Client: The site on TsaE, a tRNA threonylcarbamoyladenosine biosynthesis protein from unclassified Bacillota, mixes charges of both signs with glycine-containing loops and aromatic rings. How can a helical minibinder of 83 residues satisfy such different chemistries at once?

The target sequence is: MDVGGNLRFVSHSAEQTADLGCGLGRVLKPGDIICLEGDLGAGKTCLARGIARGLGVDAASVSSPTFVLAQEYPGRLKVYHLDLYRLTSSDEVEDAGLDEYIWGGGVAIIEWPEVYTPLREHDRLVVKIMYGPGELCRELVFIPHGERYRRLLEEMRTC

The starting binder is: VSEIERRMREIETKLEILDIIQQFLQKLLKEVKEEGGSEEIYRFIEDEIEEVENLMEILKFLYKKLLIEKKEEEAEEEEEENQ

Predicted structure:
Amino acid sequence: MDVGGNLRFVSHSAEQTADLGCGLGRVLKPGDIICLEGDLGAGKTCLARGIARGLGVDAASVSSPTFVLAQEYPGRLKVYHLDLYRLTSSDEVEDAGLDEYIWGGGVAIIEWPEVYTPLREHDRLVVKIMYGPGELCRELVFIPHGERYRRLLEEMRTC
Amino acid sequence: VSEIERRMREIETKLEILDIIQQFLQKLLKEVKEEGGSEEIYRFIEDEIEEVENLMEILKFLYKKLLIEKKEEEAEEEEEENQ
């Protein structure tokens, strides 16, 4: 269901959410930046694990960091999984050196991206996951910012 | 220790416990899949993982709100002391 270049999916389970992430992960290229947004408790970490799986990362090695801000996983590309919830400003992100992961030419998967405002002016893919009408139902909206990500969504449609 | 800091420490402890549980469930799921366990068992474990991760996300939100509140209080105290 395509609206204004966005790609929309409905998920009825954590498995389906992870499978959608896996589909995205298969088409990622070096330098791609994926920002995860949406409703609280809707499944952002599950989606991140799916994306990492599509990049060839062992899903069991992907965890939600509690006290670290970034984890690096070896896949078919270098994967940086960032969780910025402990930070309150862009200066804090840069003071922690996390900008090196975001701009560093691997694949960046960013939870809680809103605190790092330079992202708003950079090409990126935003994936929103929101509650749907049923208890397990989720709506995922893939929002491309920039030509690279519009082409990425076209490739994702044909997989 | 302020009340805000105490609540933040409580959330950190809960996140640590949930992280341990999440890692255990992921390991268990991998083992059950490798041994050819039933689909019913897979789904049960996957549902528990999702529930744990969703709760962690809610706790991270509360933690972030407390952190912002703490920084606002610190800024007010510093301003009053310097005036």
């Amino acid at each position: 269901m395509d609206v204004g270049g966005n790609l929309r999916f409905v998920s009825h389970s954590a498995e389906q959410t992870a499978d959608l992430g896996c589909g995205l992960g298969r088409v990622l290229k070096p330098g791609d930046i994926i920002c995860l947004e949406g409703d609280l408790g809707a499944g952002k970490t599950c989606l991140a694990r799916g994306i990492a799986r599509g990049l060839g990362v062992d899903a069991a090695s992907v965890s939600s960091p509690t006290f670290v801000l970034a984890q690096e996983y070896p896949g078919r590309l270098k994967v940086y999984h960032l969780d910025l919830y402990r930070l309150t400003s862009s200066d804090e992100v840069e003071d922690a050196g996390l900008d090196e992961y975001i701009w560093g030419g691997g694949v960046a998967i960013i939870e809680w991206p809103e605190v790092y405002t330079p992202l708003r002016e950079h090409d990126r893919l935003v994936v929103k996951i929101m509650y749907g009408p049923g208890e397990l139902c989720r709506e995922l909206v893939f929002i491309p910012h920039g030509e690279r990500y519009r082409r990425l969504l076209e490739e994702m449609r044909t997989c | 220790v302020s009340e805000i800091e105490r609540r933040m420490r409580e959330i950190e402890t809960k996140l640590e416990i949930l992280d341990i549980i999440q890692q255990f469930l992921q390991k268990l799921l991998k083992e059950v899949k490798e041994e050819g366990g039933s689909e019913e068992i897979y789904r049960f474990i996957e549902d528990e993982i999702e529930e744990v991760e969703n709760l962690m996300e809610i706790l991270k939100f509360l933690y972030k709100k407390l952190l912002i509140e703490k920084k606002e209080e610190e800024a007010e105290e510093e301003e009053e002391e310097n005036q």

Consultant: Each round tests replacements against the parent sequence, meaning the best design so far. All structures and binding outcomes here come from computation, not experiment.

Client: What happens to binding when the binder carries K60P/F61M?

Consultant: Predicted binding deteriorates sharply, and no reliable pose emerges. In the binder's second helix, Lys60 forms a salt bridge with the target's Asp83, while Phe61 rests against the target's Leu40 and Trp112. Proline removes the charge and may distort the helix, and methionine lacks the ring. Either could be responsible.

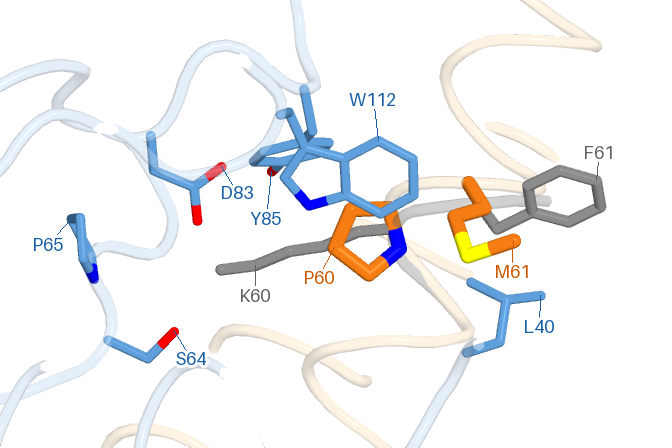
K60P/F61M overlaid on the parent's pose near target Leu40, Asp83 and Trp112, with old side chains gray, new ones orange and target residues blue. The close-ups each come from a single predicted structure, whose polar contacts are dashed; the text counts only contacts that most of the models share.

Client: In which direction does D47E/E57D move binding?

Consultant: Upward, in the model, so this becomes the parent sequence. Binder position 47 has no steady contact either way. The shorter Asp57 keeps the salt bridge to target Lys44 and the hydrogen bond to target Gly41's backbone, but stops touching target Leu40. A compact acid may suit this loop, though neither replacement is tested alone.

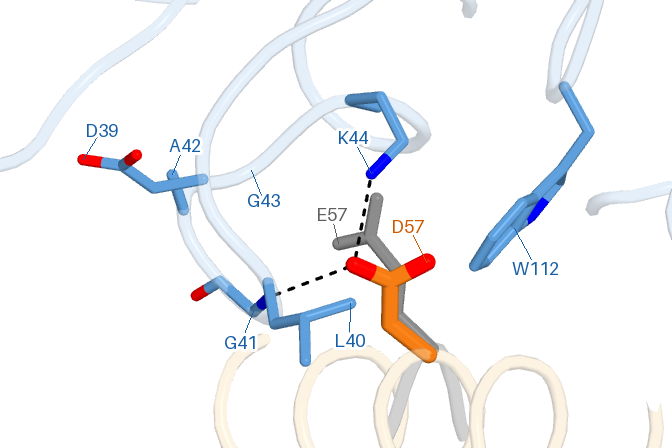
E57D beside target Leu40, Gly41 and Lys44.

Client: How does E12L/F61I alter recognition of the target?

Consultant: Predicted recognition worsens greatly, with no dependable pose. Leucine cannot reproduce the salt bridge from Glu12, in the binder's first helix, to target Arg86. Branched isoleucine may also cover the target's Leu40 and Trp112 less well than a flat ring.

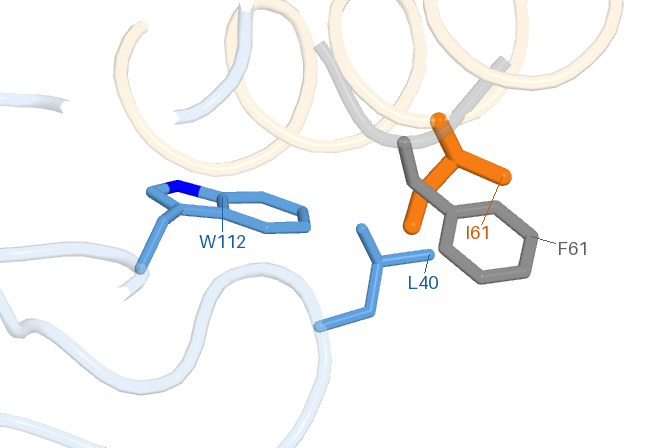
F61I beside target Leu40 and Trp112.

Client: With E12H/F61M, does the binder become less sticky?

Consultant: Yes, it is expected to be far less sticky, and again its placement is uncertain. Histidine offers target Arg86 no negative charge. Every variant lacking binder Phe61 has fared badly, which suggests the ring matters, but each carries a second replacement.

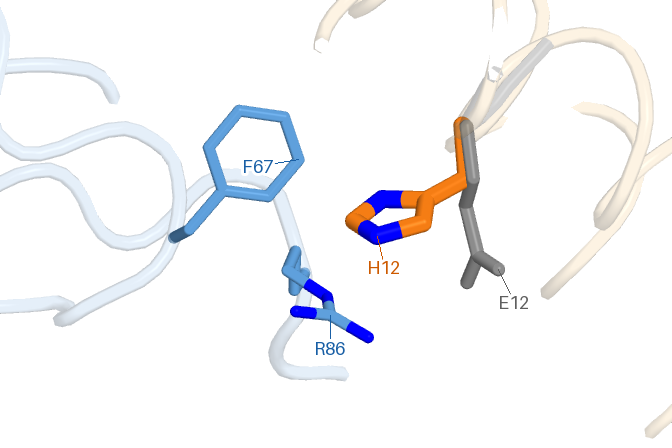
E12H overlaid on the parent's pose near target Phe67 and Arg86.

Client: Does E46F/K64H improve or worsen binding?

Consultant: It improves predicted binding, and both replacements are kept. Binder Glu46 sits close to the like-charged target Glu15, whereas phenylalanine lies against that residue and target Ala14. Binder His64 retains lysine's hydrogen bond to the backbone of target Leu87 and adds one to that of target Tyr85. Reduced repulsion and better hydrogen bonding could both contribute.

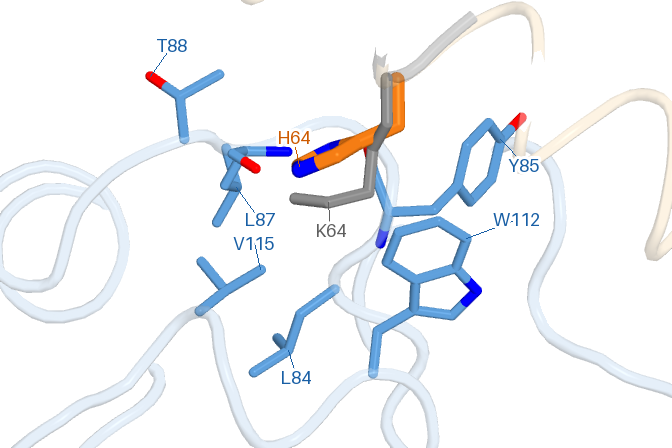
K64H among target Tyr85, Leu87, Thr88 and Trp112.

Client: Is the effect of Q26L on affinity positive, negative or null?

Consultant: Positive, by prediction, and Leu26 joins the parent sequence. This first-helix position trades a hydrogen bond to the backbone of target Val62 for nonpolar contact with target Ala60. Binder Gln23 also gains a hydrogen bond to target Ser63. As the only replacement, leucine earns the credit, perhaps because covering alanine's methyl group is worth more than an exposed hydrogen bond.

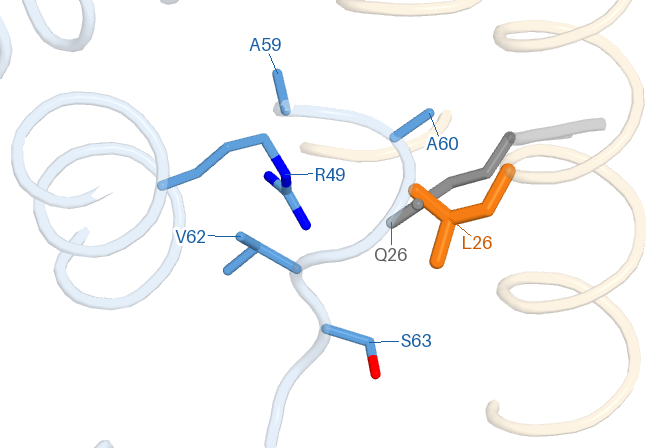
Q26L near target Ala60, Val62 and Ser63.

Client: What becomes of binding with E53R/D57N?

Consultant: It probably deteriorates severely, and the model finds no convincing pose. The binder's Glu53 and Asp57 pair with the target's Arg49 and Lys44, respectively. Arginine reverses one charge and asparagine erases the other, so lost attraction is a likely cause.

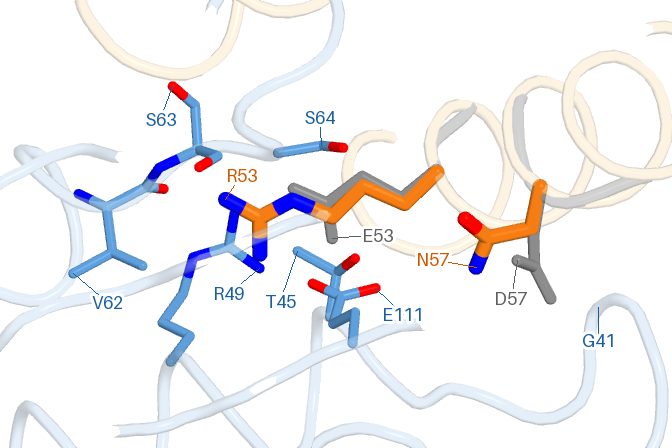
E53R/D57N overlaid on the parent's pose near target Gly41, Thr45 and Arg49.

Client: Which way does binding go with E53W/M56H?

Consultant: Downward, according to the prediction. Binder Trp53 spreads across the target's Thr45, Cys46, Arg49, Ser63 and Ser64, and binder His56 adds a hydrogen bond to target Thr66, which methionine only touches. However, the salt bridge to target Arg49 disappears, and broader contact may not repay that loss.

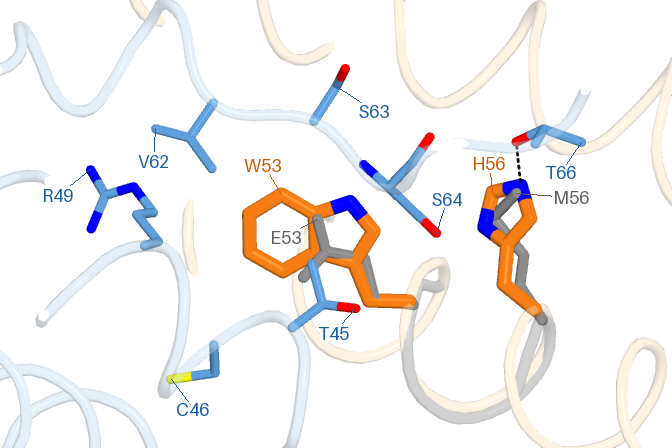
E53W/M56H beside target Thr45, Arg49, Ser64 and Thr66.

Client: What does L29F/E53P do to recognition?

Consultant: Modelled recognition worsens. Binder position 29 has no steady contact with either side chain. Pro53 still touches target Thr45, but gives up the pairing with target Arg49 and may strain the binder's helix.

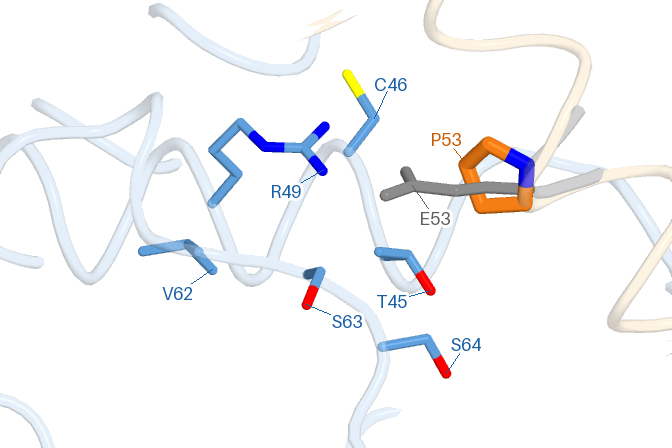
E53P near target Thr45 and Arg49.

Client: Is the binder less sticky with K60T/K71T?

Consultant: Yes, much less so in the prediction. Binder Thr60 still touches target Tyr85, but loses the salt bridge to target Asp83 and hydrogen bonds to target Ser64 and Thr66. Binder Thr71 loses lysine's links to target Thr88 and Glu92. Threonine seems to lack both the reach and the charge these sites favor.

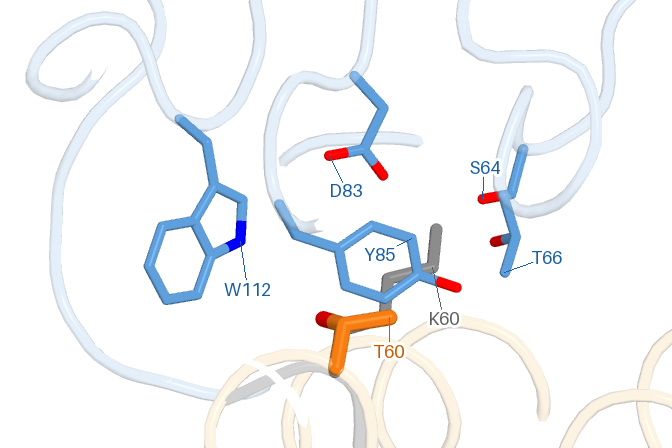
K60T among target Ser64, Thr66, Asp83 and Tyr85.

Client: Is binding better or worse with E53Y/H64V?

Consultant: Much worse, as computed. Binder Tyr53 gains a hydrogen bond to the backbone of target Ser64 but forfeits the salt bridge to target Arg49. Binder Val64 touches the target's Tyr85 and Trp112, yet its side chain cannot make histidine's hydrogen bonds. Both losses may count.

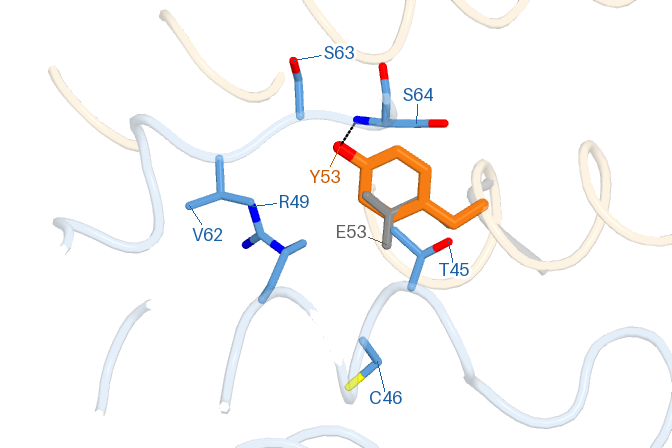
E53Y beside target Thr45, Arg49 and Ser64.

Client: Is L29A/I68A positive, negative or null for affinity?

Consultant: Essentially null, by prediction, so the parent sequence stands. Binder Leu29 has no steady contact here, and binder Ile68 only grazes target Thr88, as does its alanine replacement. Trimming them apparently costs little.

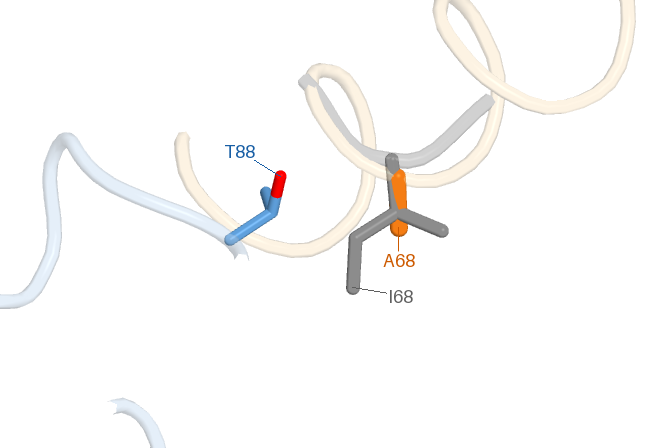
I68A near target Thr88.

Client: What happens to binding with L15Y/K71H?

Consultant: It probably deteriorates a great deal. Binder Tyr15 keeps leucine's contacts with target Thr66 and Phe67 and adds a hydrogen bond to target Ser64. Binder His71 holds on to target Thr88 but loses the salt bridge to target Glu92. That loss may matter, as may tyrosine's bulk, since the binder's Asp19 and Met56 lose their contacts with target Phe67 and Thr66, respectively.

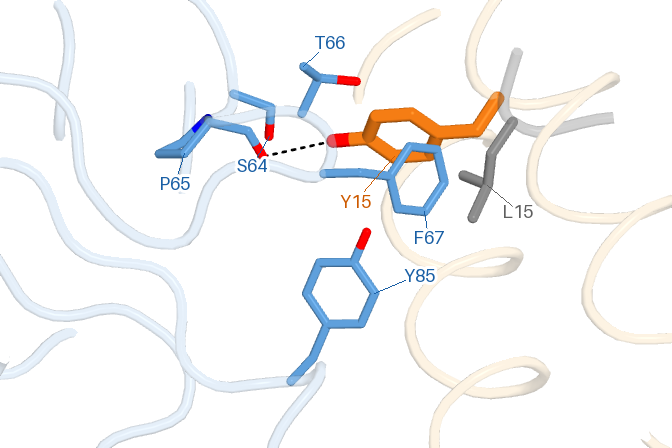
L15Y beside target Ser64, Thr66 and Phe67.

Client: Does E31R/R43S shift binding in either direction?

Consultant: No real shift is predicted, and neither replacement is kept. Binder position 31 stays clear of the target. Binder Ser43 hydrogen-bonds to target Glu15, which arginine simply leans against, so one modest contact may be standing in for another.

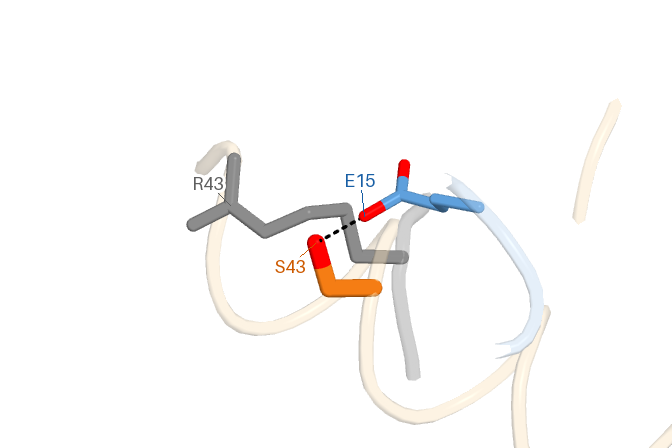
R43S beside target Glu15.

Client: How does recognition respond to Q22E/E50S?

Consultant: Predicted recognition improves, giving a new parent sequence. Binder Glu22 settles against target Ser63 and hydrogen-bonds to the backbone of target Ser64, both of which glutamine only skims. Binder Ser50 gives up glutamate's salt bridge to target Arg49 and most of its other contact, while binder Arg43 gains a salt bridge to target Glu15. The gains seem to outweigh the losses, though the credit cannot be divided.

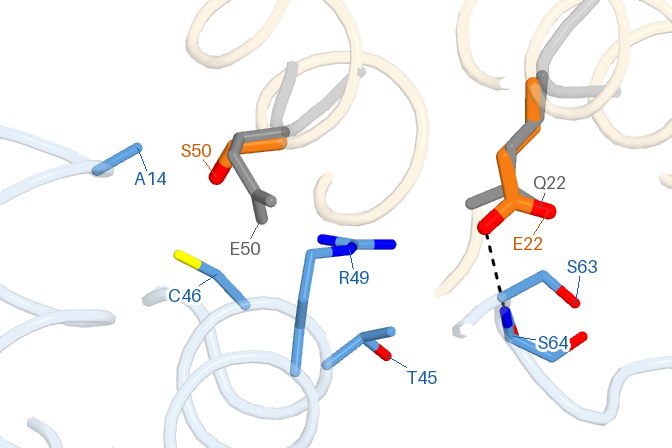
Q22E/E50S near target Ala14, Cys46, Arg49, Ser63 and Ser64.

Client: Does E22Q/E53Y make the binder less sticky?

Consultant: Yes, it is expected to be less sticky. Restoring binder Gln22 removes the contacts with target Ser63 and Ser64. Binder Tyr53 lies against target Arg49 without the salt bridge. Every replacement of Glu53 has accompanied a decline, which hints that its charge matters, although none is tested alone.

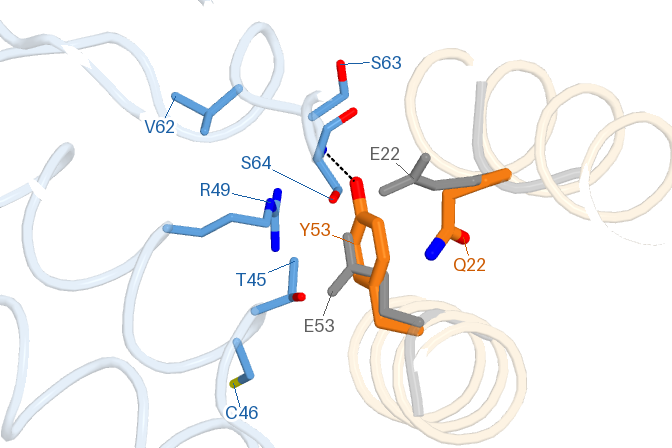
E22Q/E53Y near target Arg49, Ser63 and Ser64.

Client: Does L26Y/K60E help or harm binding?

Consultant: It harms predicted binding greatly. Binder Glu60 puts negative charge near the target's Asp83 and Glu111, probably turning attraction into repulsion. Binder Tyr26 also leaves target Ala60 and Ser63, where leucine sits, for target Arg49.

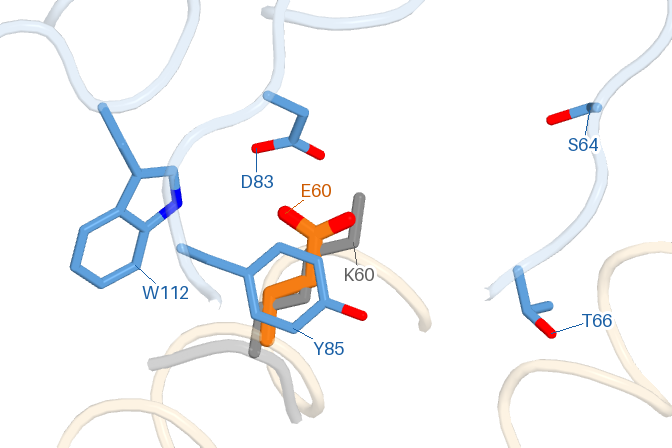
K60E among target Ser64, Asp83 and Tyr85.

Client: What sign does the effect of L26I/D57R on affinity take?

Consultant: Strongly negative, in the model. Binder Ile26 keeps leucine's contacts. Binder Arg57 forms salt bridges with target Asp83 and Glu111, but abandons target Lys44 and the backbone of target Gly41. I infer that the new pairings cannot replace an acid seated at that loop, though isoleucine may share the blame.

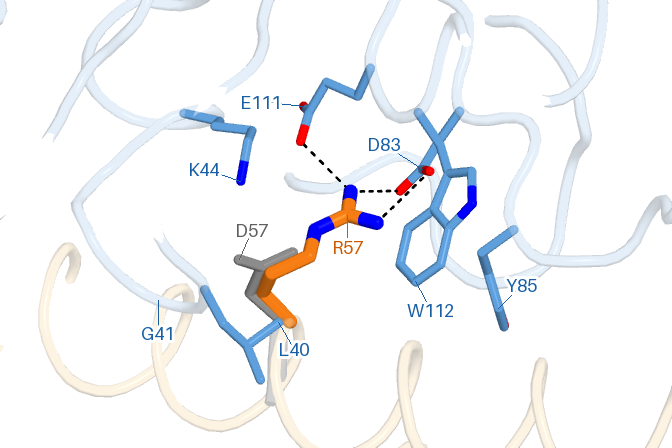
D57R among target Gly41, Lys44, Asp83 and Glu111.

Client: Which design comes out best overall?

Consultant: The one carrying Q22E/Q26L/E46F/D47E/E50S/E57D/K64H. Its predicted binding is far better than the start's, and its interface is modelled with confidence.

Its sequence is: VSEIERRMREIETKLEILDIIEQFLLKLLKEVKEEGGSEEIYRFIFEEISEVENLMDILKFLYHKLLIEKKEEEAEEEEEENQ

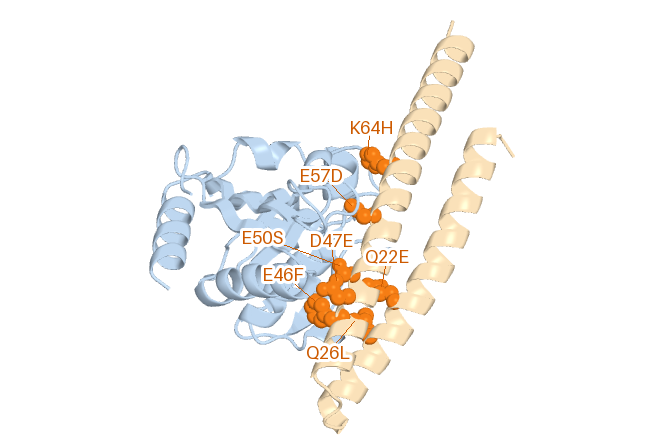
The final complex, with the target pale blue, the binder pale orange and side chains that differ from the start as orange spheres.

Client: What does this target want from a binder?

Consultant: The predictions favor well-placed charges along the binder's second helix: Glu53 for target Arg49, Asp57 for target Lys44 and the Gly41 backbone, Lys60 for target Asp83, and Lys71 for target Glu92. Polar groups also meet the target's backbone, with binder Asn54 at Gly41 and Gly43, binder His64 at Tyr85 and Leu87, and binder Glu22 at Ser64.

Around these, they favor nonpolar cover: binder Phe61 on target Leu40 and Trp112, binder Phe46 by target Ala14 and Glu15, binder Leu15 on target Thr66 and Phe67, and binder Leu26 on target Ala60. Binder positions 29, 31, 43 and 68 appear tolerant.

They argue against removing or reversing those key charges, putting proline in the contact helix, and trading a well-placed salt bridge for bulk. Only Q26L is tested alone, so the other preferences remain inferences from paired replacements and modelled contacts.